# Shaping an antibody against a pineapple heat shock protein

Let's begin with the surface our antibody covers: a stretch of loops and short helices mixing acidic and hydrophobic side chains, some neighbouring strands, and a polar helical patch. It belongs to the 16.9 kDa class I heat shock protein 2-like of Ananas comosus.

Here is the target: MSIDPIFLFDPFDLWDLDDTSYGARVDWKETAEAHVIKADLPGVRKEEVKVEVQDGNVLQISGQRKREENEEGDDVNKLKEKEAEGSSWHRLERRFGSFLRRFRLPRDAKTDEAKASMENGVLTVTVPKQDKQQPTSKAIDISSA

And here is our starting Fv: VH: QVQLQESGPGLVAPSQSLSITCTVSGFSLTSREVNWVRQPPGKGLEWLGMIASNGATRYNSALKSRLSISKDNSKSQVFLKMNSLHTDDTARYYCARLSNLSLAYWGQGTTVTVSS VL: DIVLTQSPASLSASVGETVTITCRASGNLFNFVAWYQQKQGKSPQLLVYYASNLADGVPSRFSGSGSGTQYSLKINSLQPDDFGSYYCQHIDETLTFGGGTKLEIK

Computed backbone of the complex, before any changes:
Amino acid sequence: MSIDPIFLFDPFDLWDLDDTSYGARVDWKETAEAHVIKADLPGVRKEEVKVEVQDGNVLQISGQRKREENEEGDDVNKLKEKEAEGSSWHRLERRFGSFLRRFRLPRDAKTDEAKASMENGVLTVTVPKQDKQQPTSKAIDISSA
Amino acid sequence: QVQLQESGPGLVAPSQSLSITCTVSGFSLTSREVNWVRQPPGKGLEWLGMIASNGATRYNSALKSRLSISKDNSKSQVFLKMNSLHTDDTARYYCARLSNLSLAYWGQGTTVTVSS
Amino acid sequence: DIVLTQSPASLSASVGETVTITCRASGNLFNFVAWYQQKQGKSPQLLVYYASNLADGVPSRFSGSGSGTQYSLKINSLQPDDFGSYYCQHIDETLTFGGGTKLEIK
Repeated sequence: MSIDPIFLFDPFDLWDLDDTSYGARVDWKETAEAHVIKADLPGVRKEEVKVEVQDGNVLQISGQRKREENEEGDDVNKLKEKEAEGSSWHRLERRFGSFLRRFRLPRDAKTDEAKASMENGVLTVTVPKQDKQQPTSKAIDISSA
Repeated sequence: QVQLQESGPGLVAPSQSLSITCTVSGFSLTSREVNWVRQPPGKGLEWLGMIASNGATRYNSALKSRLSISKDNSKSQVFLKMNSLHTDDTARYYCARLSNLSLAYWGQGTTVTVSS
Repeated sequence: DIVLTQSPASLSASVGETVTITCRASGNLFNFVAWYQQKQGKSPQLLVYYASNLADGVPSRFSGSGSGTQYSLKINSLQPDDFGSYYCQHIDETLTFGGGTKLEIK
């Protein structure tokens, strides 16, 4: 019996939890038929998200969140500088900028059949699994040709 | 207020082991990671490794076989151990903590000289 | 492992000049880049995080920029206090520093 190791490789999973919003929040569920990955990407359009497979089994989700007030500048300090122009910030908590998550899927994942969809700010990536092998005796057909 | 402070042996002989303690205050080791960074005299910064809030560790791949990072949450202390010292392990050793995925808080550093 | 190459390794400039330091990577950094200033005998201090955000208390004459594999730190109108060493740094599952840039007064 060969068991492929399942590697969850997320570059940010051990780092400061205050910074998890830079790497989109993700759930990964494995069912009998598929791997289902959901990422919370509020305010991100599907054109701003890349879903890629690297090296045959590494799923990568990446992109950039842009602040709607200033498409050219996502720099918080530039936003604070503009405050003197007749406005002020009382709370600045929304997170913008690049995001990146990687998942090493088991070798039984059919990454070439992966599908992604996005609805209500949630990206769903579904990667089918190979069929289970059953321990059976195989009958070999005898042809009468 | 977040503070980190390193304490080490100063002088250590080659082939021996180095032990350095980082004492932290202003945050809990159960909620934040701590990183180790060194700087040889006149040279650049080199990340050595980290210990996460849950106790998991990651290391610089070039030094992994000689490094061990551990902690005591109740004493607010993080420990760096480095085995099989060489003279080129002479450096200033820092502990540091992230904010916004960047090393925002640094200790003063402690100098370790590896010499006969 | 990602390799960071900083350039120039050293730089001489006068007060009032504008300088730019670059950090080139062997792969995409996705803007997870920080810049540090280190004065002689002191601990490093964070200047820029997330490629372009200034840390608290950092003067606006400092700015970070870049994307992909190349990032820059710009210092407008150099002040006497700006001389020292500068490091870029990338974070993913590990941390990597650039080789550093020594900025000296001309």

Every structure and outcome you'll meet is computed, and none is measured. Binder residues are labelled heavy or light, and all others are the target's. Numbering runs sequentially along each chain, without an antibody scheme.

## Trial 1: light L95F

We enlarge a CDR-L3 leucine to phenylalanine. The starting design has no reliable placement on the target, so the leucine's contacts are unknown. Honestly, the prediction looks like a step backward. The variant can't be placed either, leaving no structural explanation.

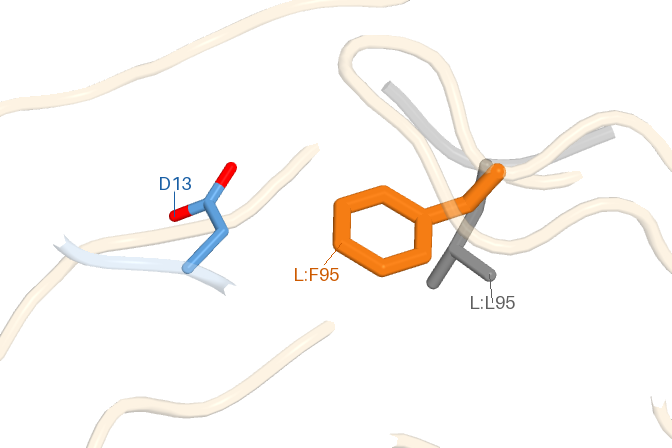
Light L95F near target D13, with the old binder laid onto the new pose, the old side chain gray, the new one orange and the target blue. The close-ups each come from a single predicted structure, whose polar contacts are dashed; the text counts only contacts that most of the models share.

## Trial 2: heavy R32H + heavy L101Y

Again from the start, we put histidine in CDR-H1 and tyrosine in CDR-H3. In silico, affinity declines relative to the running best. The placement remains uncertain, so contacts can't tell us why.

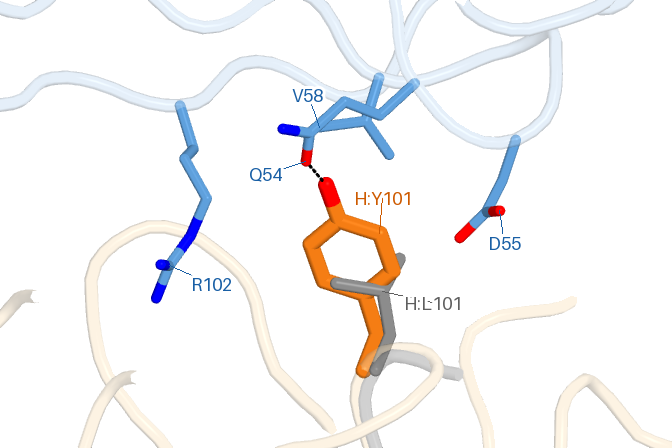
Heavy L101Y near target Q54, D55, V58 and R102, with the old binder laid onto the new pose.

## Trial 3: heavy E33I + heavy L101Y

Now we pair that tyrosine with isoleucine in place of a CDR-H1 glutamate, whose partners are also unknown. The computed result is far tighter binding, and we carry both changes forward.

We can now read an interface. Heavy I33 rests against W15 and D18, hydrogen-bonding to D18 through its own backbone. Heavy Y101 nestles among F12, W15, S21 and S98, and hydrogen-bonds to D16 and the S98 backbone. Removing a negative charge beside this acidic stretch plausibly lets the tyrosine settle in, though neither change is tested alone.

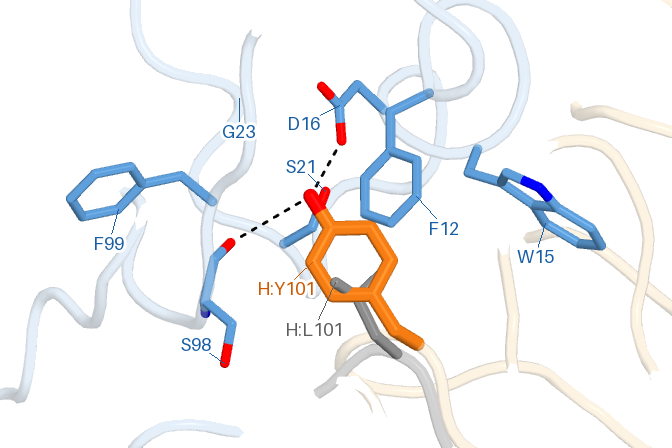
Heavy L101Y among target F12, W15, D16, S21 and S98, with the old binder laid onto the new pose.

## Trial 4: heavy R32H

This CDR-H1 arginine forms a salt bridge with D19 and leans on T20. With histidine, the predicted change in binding is essentially none, so we keep arginine. Histidine only grazes D18 and T20. Perhaps the bridge is dispensable, or new packing elsewhere against L17 and T20 compensates.

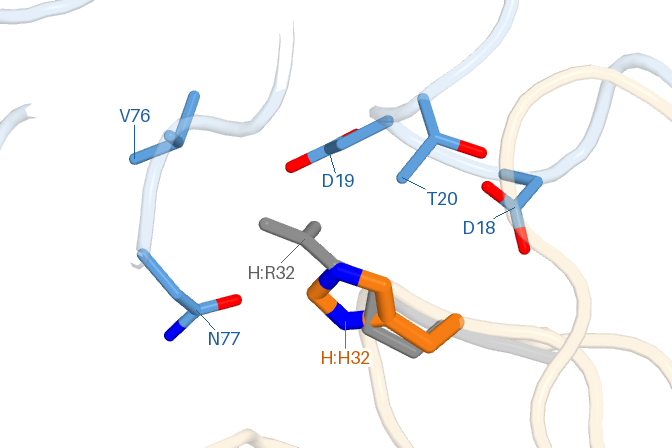
Heavy R32H beside target D18, D19 and T20.

## Trial 5: heavy L98V

We shorten a CDR-H3 leucine that touches W15 and D18. Predicted affinity is diminished versus the running best. Valine keeps only W15, and hydrogen bonds to D75 and N77 disappear elsewhere, suggesting that its shorter, branched shape shifts the surrounding loops.

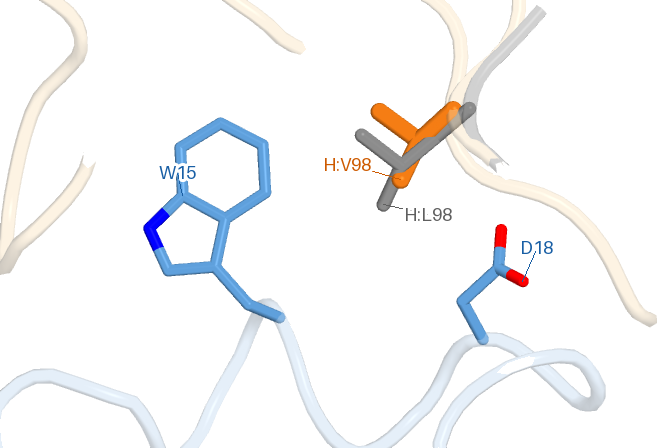
Heavy L98V beside target W15 and D18.

## Trial 6: light N31D

This CDR-L1 asparagine only brushes K50. Were the binder to take on aspartate, we would expect an improvement in binding, and we carry it forward. The similarly sized side chain now forms a salt bridge with K50, the likely source of the gain. Heavy Y101 also adds a hydrogen bond to S21.

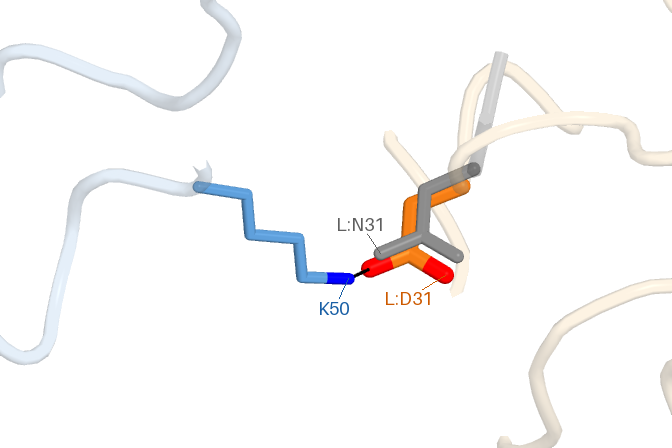
Light N31D beside target K50.

## Trial 7: heavy L98S + heavy N100F

In CDR-H3, serine replaces the leucine against W15, and phenylalanine replaces an asparagine. That asparagine touches G97 and hydrogen-bonds to the side chain and backbone of target S98, while its own backbone bonds to T20. Honestly, this mutant looks like a big step backward in the prediction. It has no dependable placement. Lost hydrophobic packing, lost hydrogen bonds or both could be responsible.

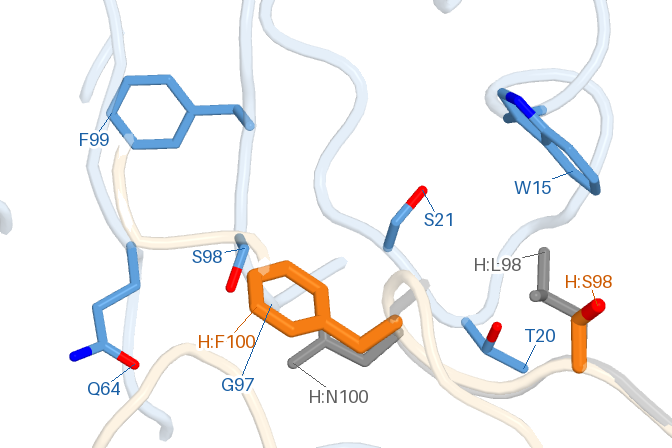
Heavy L98S + heavy N100F, laid onto the earlier pose, near target W15, T20, G97 and S98.

## Trial 8: light N53K

In CDR-L2, lysine replaces an asparagine that hydrogen-bonds to Q64. In silico, affinity falls far below the running best. The Q64 bond survives, so that contact doesn't explain it. But heavy N100 loses its hold on G97 and S98, hinting that the longer, charged side chain disturbs the fit nearby.

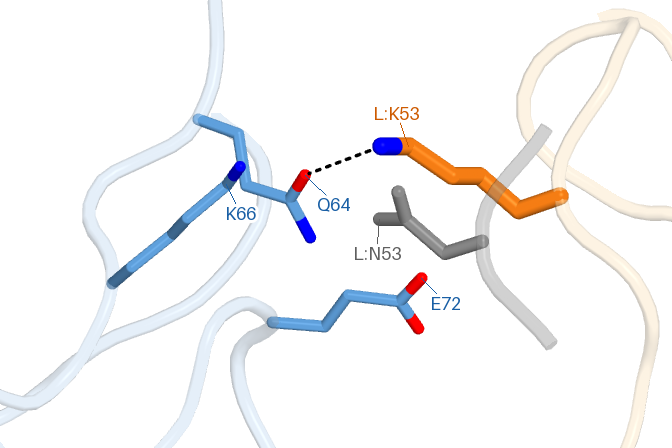
Light N53K near target Q64, K66 and E72.

## Trial 9: heavy N100K

Here we change only the asparagine contacting T20, G97 and S98, making it lysine. Computed binding is much weaker, and the binder's position becomes uncertain. Lysine is longer and can't accept hydrogen bonds as an amide does, so it probably fits poorly against S98.

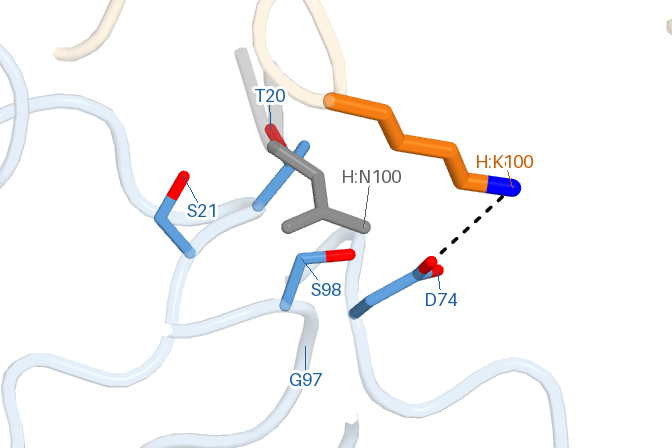
Heavy N100K near target T20, S21, D74, G97 and S98.

## Trial 10: heavy Y101R + light I91G

Arginine replaces the tyrosine that meets F12, W15, D16, S21 and S98, while glycine replaces a CDR-L3 isoleucine lying against W15. The predicted change in binding is a large decrease. Arginine retains only W15, and glycine hardly reaches it. Both changes strip packing from around this tryptophan, so they may share the cost.

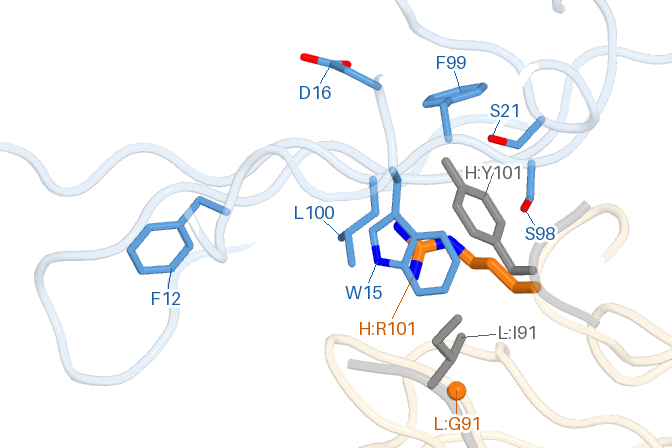
Heavy Y101R + light I91G among target F12, W15, D16, S21 and S98.

## Trial 11: heavy N100R

Back at the asparagine beside T20, G97 and S98, we try arginine. Modelled affinity is greatly diminished versus the running best, with no trustworthy arrangement of the complex. Arginine offers plenty of hydrogen-bond donors, so polarity alone seems insufficient. This spot probably needs something compact.

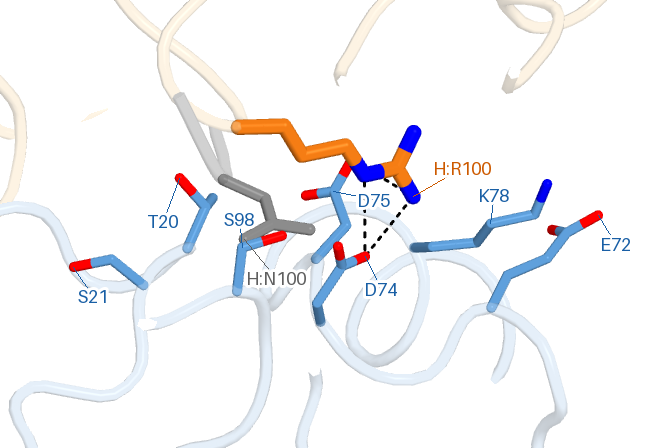
Heavy N100R near target T20, S21, D74, D75 and S98.

## Trial 12: heavy S53P

This CDR-H2 serine hydrogen-bonds to the backbone of L17. Were the binder to take on proline, we would expect some loss of binding. Proline sits against L17 but has no hydroxyl, and the packing apparently doesn't repay the missing bond.

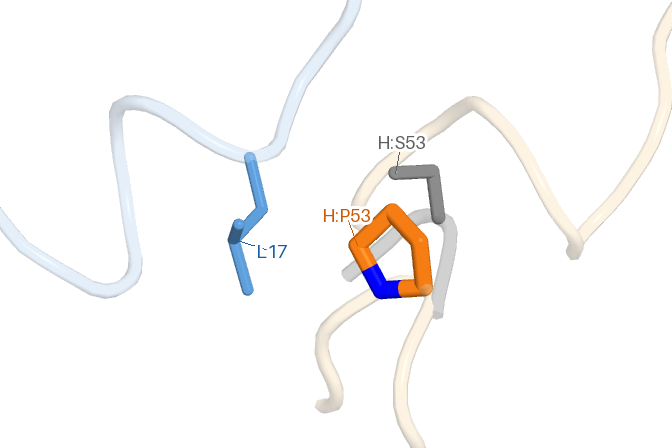
Heavy S53P beside target L17.

## Trial 13: heavy Y101P

Now proline replaces the tyrosine that lies among F12, W15 and S98 and bonds to D16 and S21. Honestly, the prediction looks like a major setback. Proline still touches W15 and S98, but loses F12 and the hydrogen bonds. As with arginine, we're probably missing the combination of aromatic ring and hydroxyl.

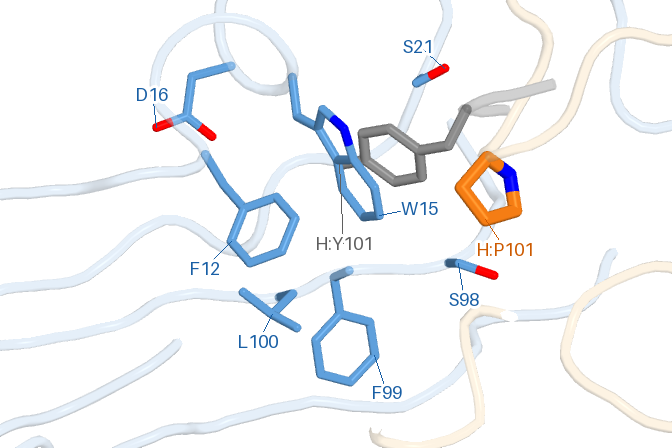
Heavy Y101P among target F12, W15, D16, S21 and S98.

## Trial 14: heavy R58T + heavy R97N

We swap two arginines for small polar residues. In CDR-H2, heavy R58 pairs with D13, touches L14 and hydrogen-bonds to the P11 backbone. In CDR-H3, heavy R97 pairs with D75 and hydrogen-bonds to N77. In silico, affinity declines sharply from the running best. Threonine meets W15 instead, and asparagine scarcely reaches N77. Losing the salt bridges is a likely cause, though we can't divide the cost between them.

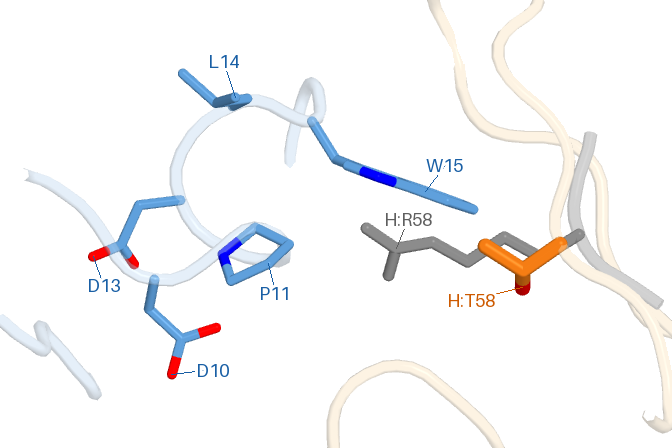
Heavy R58T near target P11, D13, L14 and W15.

## Trial 15: heavy A56V + heavy L98Q

We enlarge a CDR-H2 alanine that touches L14, and put glutamine in place of the leucine against W15. Computed binding is far weaker, and the binder can't be placed with confidence. Valine may crowd L14, or glutamine may be too polar beside W15.

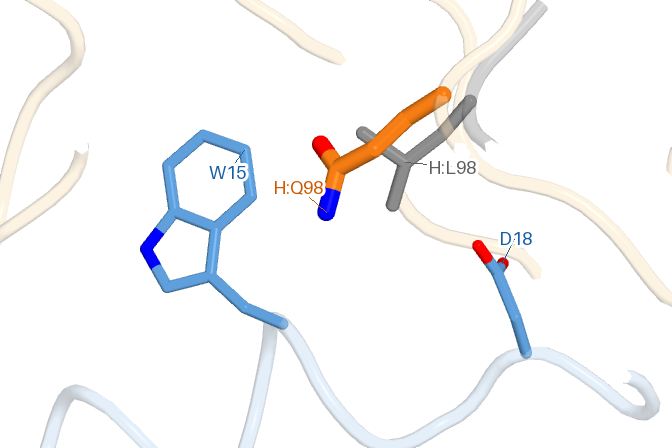
Heavy L98Q near target W15 and D18.

## Trial 16: heavy A52V + heavy R97Q

Valine replaces a CDR-H2 alanine that skims L14 and L17, and glutamine replaces the arginine holding D75 and N77. The predicted change in binding is a decrease. Valine gains packing against L14, but glutamine only grazes T20 and N77. The lost D75 salt bridge may outweigh that gain, although contacts with D18 and P11 also slip elsewhere.

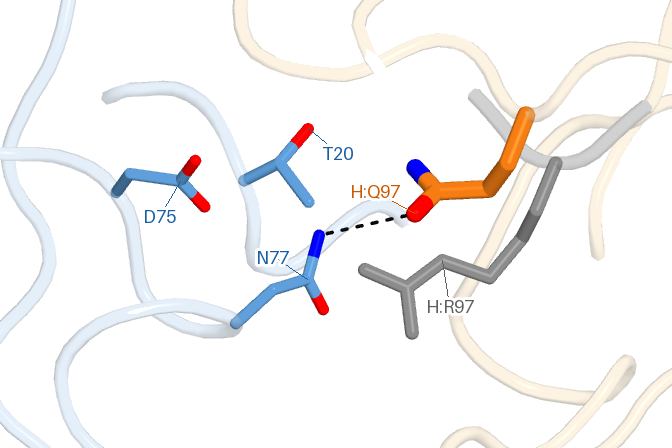
Heavy R97Q near target T20, D75 and N77.

## What this target wants

Our best design comes from trial 6. It carries heavy E33I + heavy L101Y + light N31D, has a confidently modelled interface, and is predicted to bind far better than the start.

Here it is: VH: QVQLQESGPGLVAPSQSLSITCTVSGFSLTSRIVNWVRQPPGKGLEWLGMIASNGATRYNSALKSRLSISKDNSKSQVFLKMNSLHTDDTARYYCARLSNYSLAYWGQGTTVTVSS VL: DIVLTQSPASLSASVGETVTITCRASGNLFDFVAWYQQKQGKSPQLLVYYASNLADGVPSRFSGSGSGTQYSLKINSLQPDDFGSYYCQHIDETLTFGGGTKLEIK

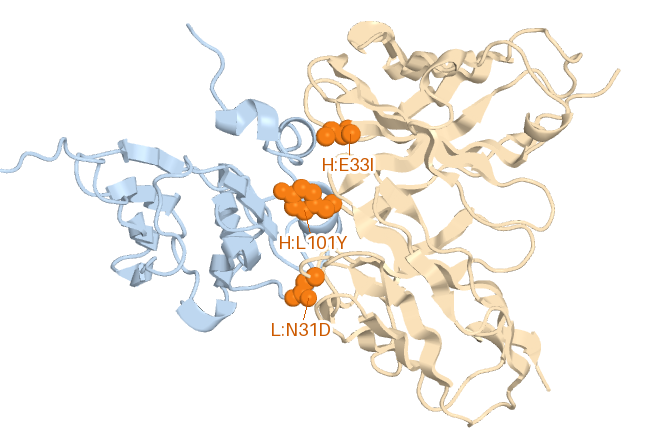
The whole final complex, target pale blue and binder pale orange, with heavy E33I, heavy L101Y and light N31D as orange spheres.

So what do the predictions favor? They favor surrounding W15 with hydrophobic side chains, including heavy I33, heavy L98 and light I91, alongside a tyrosine at heavy 101 that both packs and hydrogen-bonds. They favor compact polar residues at heavy N100, facing S98, and at heavy S53, facing the L17 backbone. Around that core, they favor matched charges: light D31 against K50 and, judging from paired changes, heavy R58 and heavy R97 against D13 and D75. The salt bridge from heavy R32 looks more negotiable.

They argue against bulky residues at heavy 100, a shorter side chain at heavy 98, proline at heavy 53 or heavy 101, lysine at light 53, and probably an acid at heavy 33. Much of this surface is acidic, but in these predictions positive charge suits it only where the side chain also fits.